# Reading mutations at the interface of a KaiB minibinder

Target, the circadian clock protein KaiB from Selenomonadales: MDELANVDYDYDQAATDPVNKYVLQLYIAGSTPRSQRAVINVQKICRESLTNFYELQVIDIFQQPFLAKAEQIFAVPTLIKKLPIPKRLFIGDMSDTETILASLE

Starting binder, a helical minibinder of 75 residues: SEVFKLYELMGKLDIFLDSDEEEKKKILSKKDGKLIIEAYKLYKKIKKVLNNGTEEEKEEIEKELVKLKKKVANQ

The site on KaiB includes a basic patch (R34 and R37, near T32), a mostly nonpolar stretch from I61 to P77, and a strand carrying R88, L89 and I91. Binder helix 1 runs along the first two regions, while helix 3 and the loop after it meet the strand.

All structures and binding outcomes here are computational predictions, not measurements. Each mutant is made from, and compared with, the best design so far, called the parent.

## 1. K69I

K69I is predicted to bind worse than the parent. Neither lysine nor isoleucine at this position in binder helix 4 touches the target consistently, so the contacts do not explain the drop.

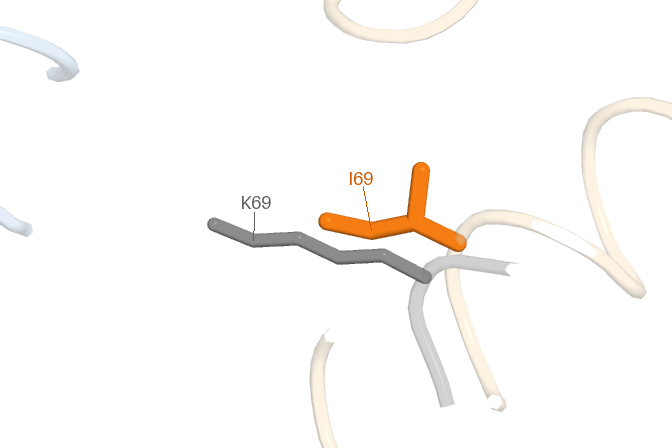
K69I, with no target residue near enough to draw; close-ups show the old side chain in gray, the new in orange and target residues in blue. Throughout, dashed lines are the polar contacts of just the one model drawn; the text follows the consensus of the predictions, so the two can differ.

## 2. F4I

F4I scores level with the parent. In helix 1, phenylalanine lies against target F62 and P65, whereas isoleucine reaches only P65. Binder I46 also loses target F74. The aromatic ring appears dispensable, and the parent stays.

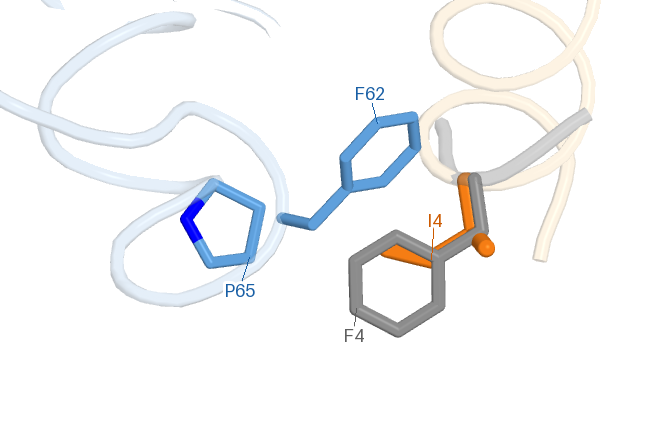
F4I beside target F62 and P65.

## 3. D18Y

With D18Y, predicted affinity decreases sharply. The helix 1 aspartate rests against target R34 and forms a salt bridge with R37. Tyrosine is bulky and cannot supply that charge, although the mutant's pose is too uncertain to interpret.

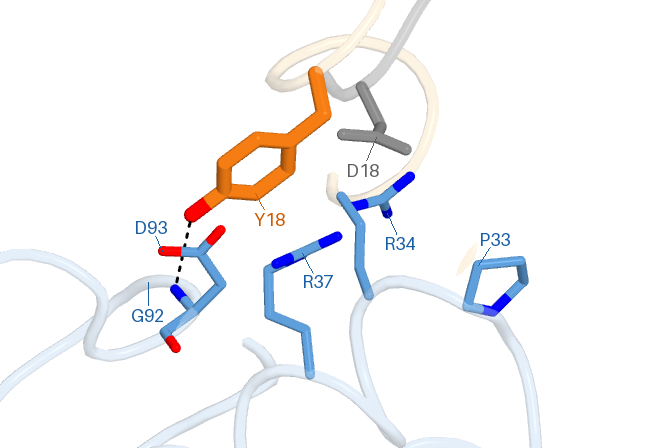
D18Y with target P33, R34, R37, G92 and D93.

## 4. D14L

D14L badly underperforms in silico. One helical turn before position 18, aspartate hydrogen-bonds to target T32, touches V76 and pairs with R34. Leucine makes only nonpolar contacts, with V76 and P77. Binder D18 picks up a salt bridge to R34, but this apparently cannot replace the lost polar network.

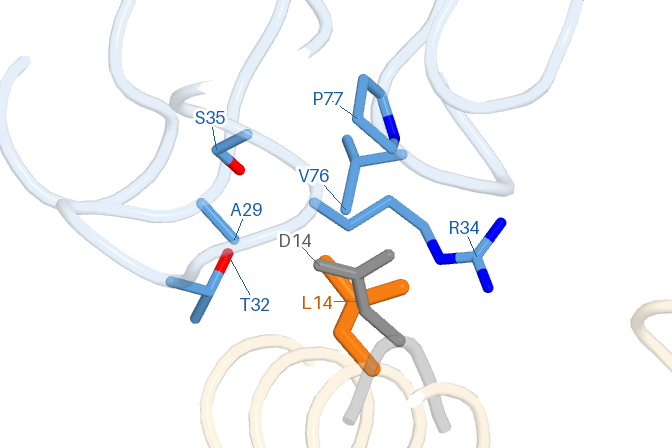
D14L among target T32, R34, V76 and P77.

## 5. N51Y

N51Y scores far below the parent. Asparagine, in the loop after helix 3, nestles against target R88 and L89 and hydrogen-bonds to the L89 backbone. Tyrosine retains a bond to that backbone but loses the packing, and binder L50 loses target F90. The ring may be too large for a close fit.

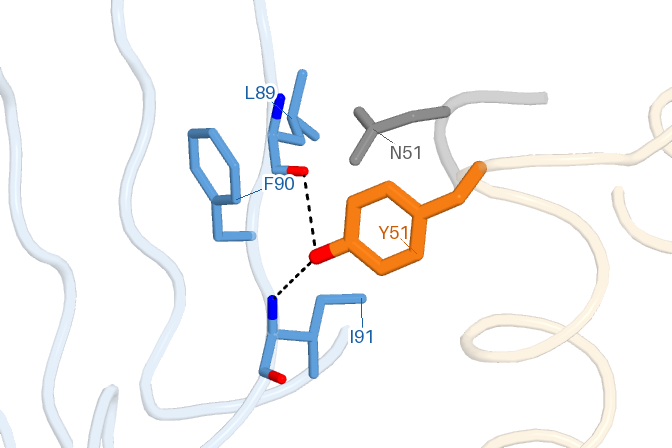
N51Y near target L89, F90 and I91, with the old binder overlaid on the new pose.

## 6. L17S

L17S is predicted to bind much worse. The helix 1 leucine leans on target R34, which serine only grazes. A new hydrogen bond from binder Y43 to R34 does not rescue the mutant. Arginine has a long hydrocarbon stem, and covering it probably matters alongside pairing its charge.

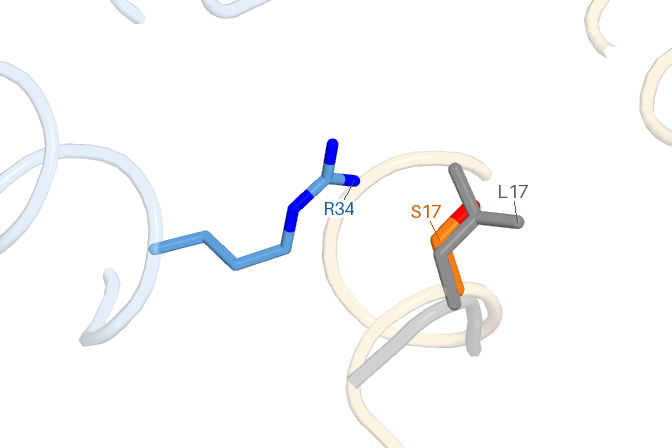
L17S beside target R34.

## 7. L50G

L50G leaves predicted affinity essentially unchanged, and the parent stays. This loop leucine touches target L89, F90 and I91, while glycine makes no lasting contact. A side chain can evidently sit in the interface yet add little net benefit.

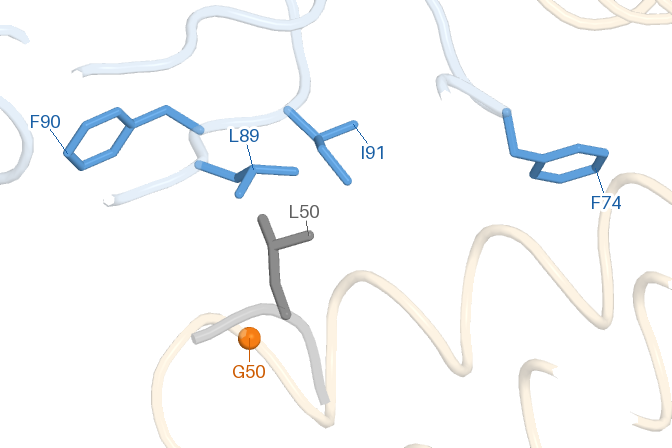
L50G with target F74, L89, F90 and I91.

## 8. M10L

M10L outperforms the parent in silico. Methionine in helix 1 spreads over target I73, F74, A75 and V76, whereas leucine touches only F74. Binder I15 now reaches target T32, and binder K69 reaches F74, though binder F4, Y7 and I46 each give up an interaction. The shorter, less flexible leucine may let the helices settle more favorably. M10L becomes the parent.

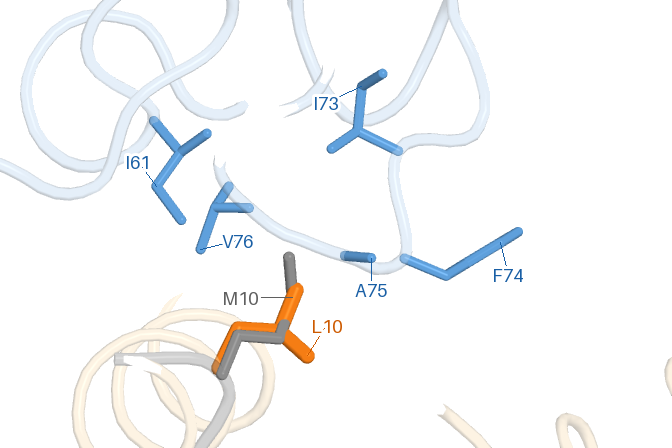
M10L with target I61, I73, F74, A75 and V76.

## 9. D18K

D18K is far inferior by the score, and no reliable pose emerges. Replacing the binder's aspartate with lysine removes the partner of target R37 and probably introduces repulsion from both R34 and R37.

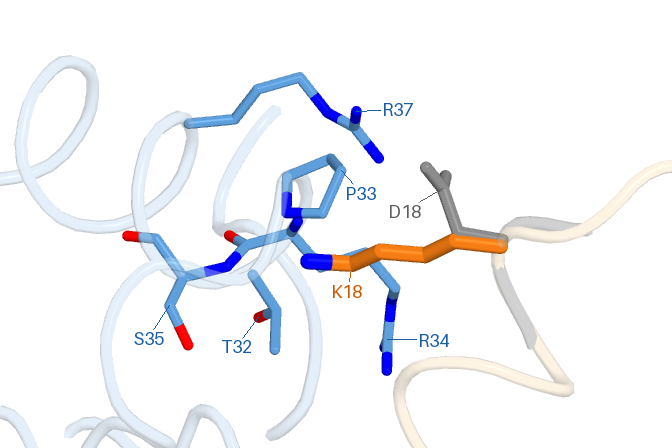
D18K near target R34 and R37, with the mutant overlaid on the parent's pose.

## 10. D18E

Predicted affinity falls steeply with D18E. Glutamate keeps the salt bridge to target R37 and the contact with R34, and also touches P33. However, binder I15 loses target T32 and binder K69 loses F74, while binder I46 regains F74. The extra methylene may displace the helix, suggesting that length matters as well as charge.

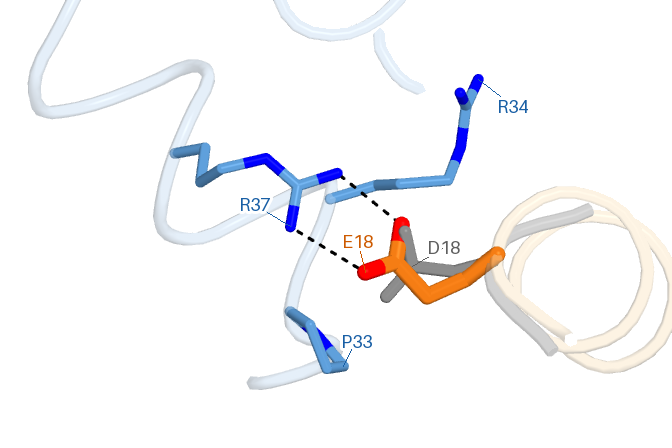
D18E with target P33, R34 and R37.

## 11. E8K

E8K scores about the same as the parent and is not kept. Both side chains merely brush target F62 from helix 1, which may be why this position tolerates charge reversal.

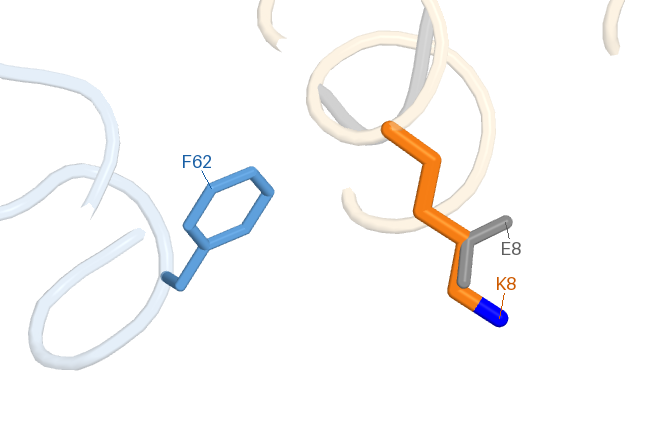
E8K beside target F62.

## 12. D14S

D14S is predicted to bind far worse. Serine only skims target T32, R34 and V76, losing aspartate's hydrogen bond and salt bridge. Binder D18 again pairs with R34, and other contacts shuffle. Since neither leucine nor serine substitutes, the carboxylate itself seems to be needed.

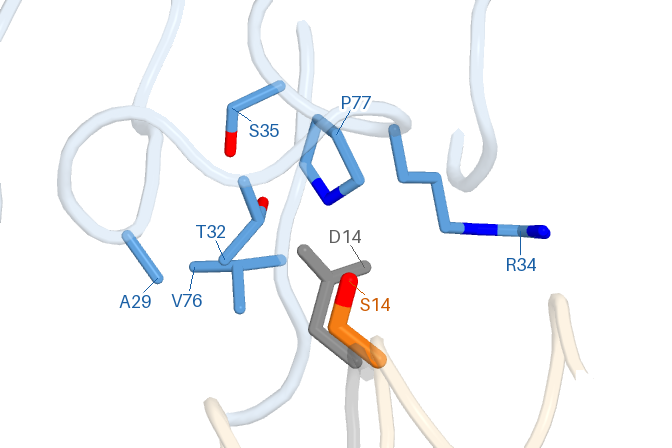
D14S among target T32, R34, S35 and V76.

## 13. D18R

D18R scores well below the parent, by a wide margin and without a dependable pose. Like lysine, arginine would bring a long, positive side chain to target R34 and R37, where aspartate offers a short, negative one.

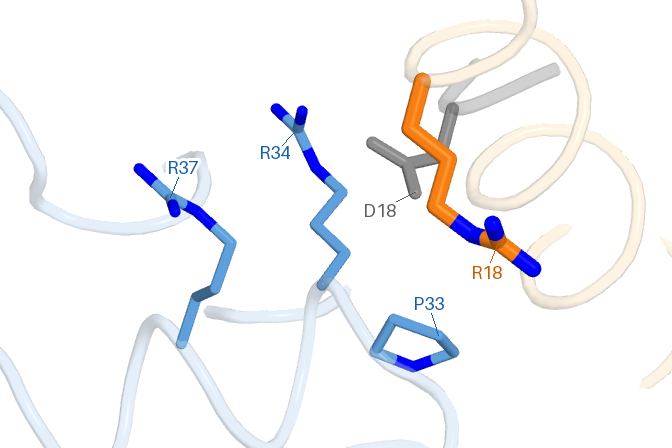
D18R with target P33, R34 and R37.

## 14. N51V

N51V underperforms the parent in silico. Valine loses asparagine's contact with target R88 and its hydrogen bond to the L89 backbone, and binder L50 again slips off target F90. Together with N51Y, this suggests that the strand suits a compact polar side chain.

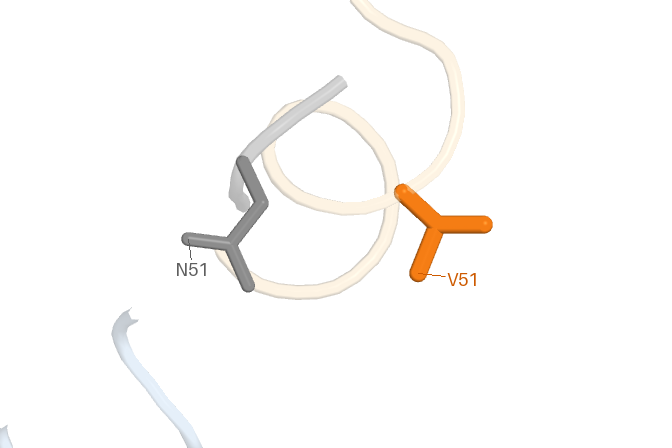
N51V, with the old binder overlaid on the new pose and no target residue near enough to draw.

## 15. Y40E

Y40E is superior by the score. Neither side chain at this helix 3 position contacts the target steadily. Elsewhere, binder V3 gains target F66, binder Y7 hydrogen-bonds to the I73 backbone, and binder D14 packs against T32. The effect looks indirect, perhaps through long-range attraction to the target's arginines or a shift in the helices. The parent is now M10L/Y40E.

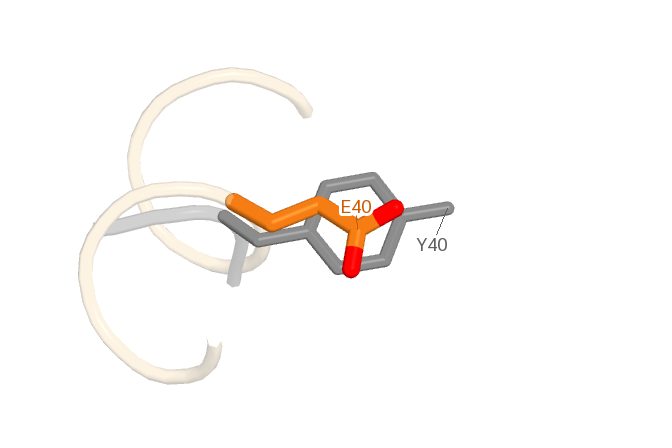
Y40E, with no target residue near enough to draw.

## 16. L6A

L6A greatly decreases predicted affinity. The helix 1 leucine presses on target F74, beyond alanine's reach. Binder K69 also loses F74, and the recent gains at binder Y7 and D14 disappear, although L10 picks up target A75. L6 likely helps hold the binder in place around the F74 ring.

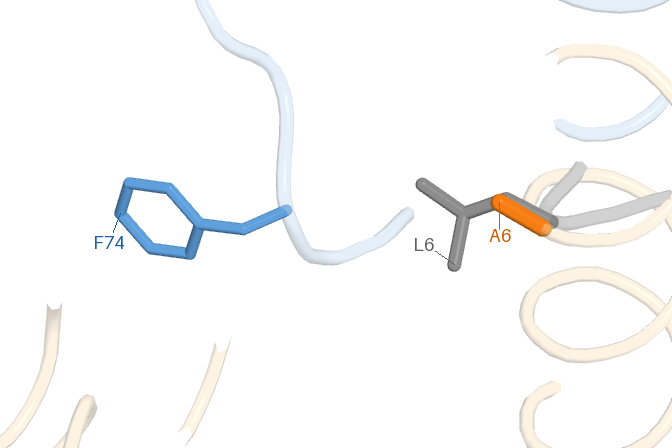
L6A beside target F74.

## 17. K47F

K47F is predicted to bind worse. Both side chains reach target I91 from helix 3, but the contacts that binder V3, Y7 and D14 gained with Y40E vanish. A rigid ring may alter how the binder sits, where lysine's flexible stem can adapt.

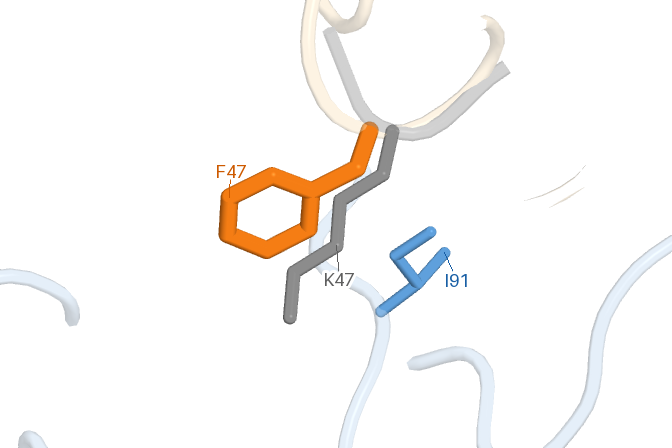
K47F beside target I91.

## 18. L65M

L65M ties with the parent in silico and is set aside. Methionine preserves leucine's contact from helix 4 to target F74. Binder V3, L6 and Y7 each lose an interaction, with no clear cost. Either nonpolar side chain seems adequate.

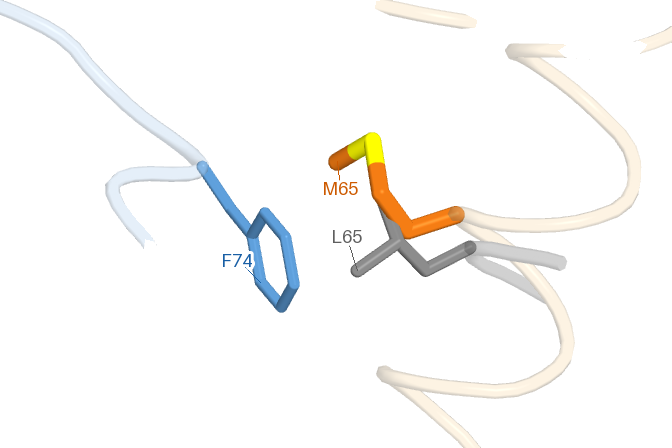
L65M beside target F74.

## 19. L50A

Predicted affinity increases with L50A, which is kept. Alanine only brushes target L89 and I91, where leucine lay against both and F90, and binder D14 loses target V76. The contacts do not explain the gain. Glycine was neutral in an earlier parent, so perhaps bulk is unnecessary here and alanine better restrains the loop.

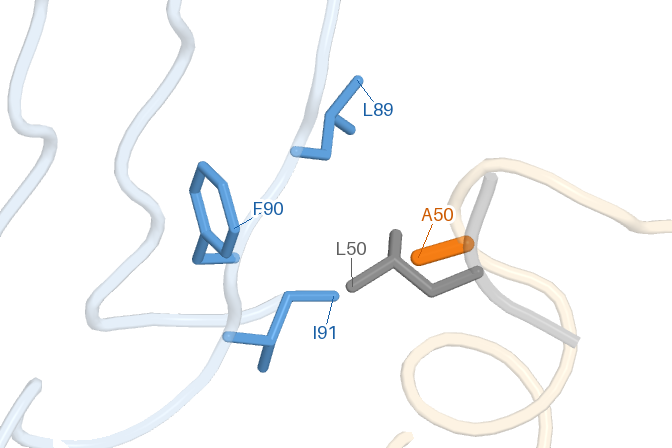
L50A with target L89, F90 and I91.

## What the predictions favor

The best design, M10L/Y40E/L50A, is predicted to bind far better than the starting binder, with a confidently modelled interface.

Final sequence: SEVFKLYELLGKLDIFLDSDEEEKKKILSKKDGKLIIEAEKLYKKIKKVANNGTEEEKEEIEKELVKLKKKVANQ

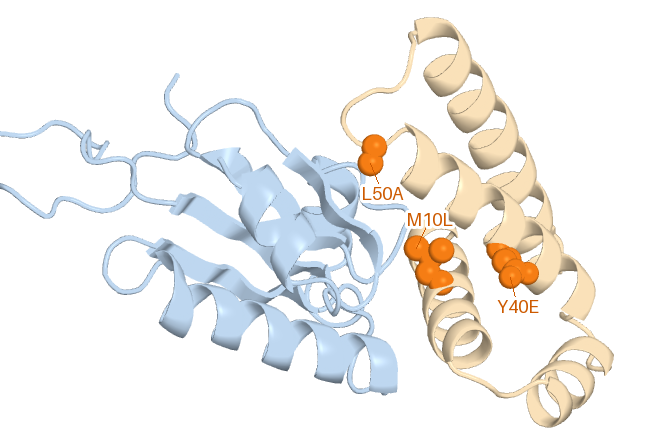
The final complex, with the target in pale blue, the binder in pale orange and side chains that differ from the start as orange spheres.

At the target's basic patch, the predictions favor two aspartates and a nonpolar neighbor. Binder D14 pairs with target R34 and hydrogen-bonds to T32 and S35, binder D18 pairs with R37, and binder L17 covers R34. Avoid removing either charge, lengthening D18 even to glutamate, or trading L17 for a small polar residue.

Around target F74, they favor aliphatic packing from binder L6, L10, I46 and L65. Position 6 needs more bulk than alanine, position 10 prefers leucine to methionine, and position 65 accepts either. Binder K69 also reaches this ring, and isoleucine there scored lower. Nearby, binder Y7 hydrogen-bonds to the target backbone, though it was never mutated.

Along the target's strand, they favor asparagine at binder position 51, lysine at 47 and a small alanine at 50, with no aromatic ring at 47 or 51. Binder positions 4 and 8 tolerate the changes tried, while position 40 prefers glutamate to tyrosine without steady contact. Against this target, predicted binding appears to depend more on well-placed charges and a close fit than on added contacts.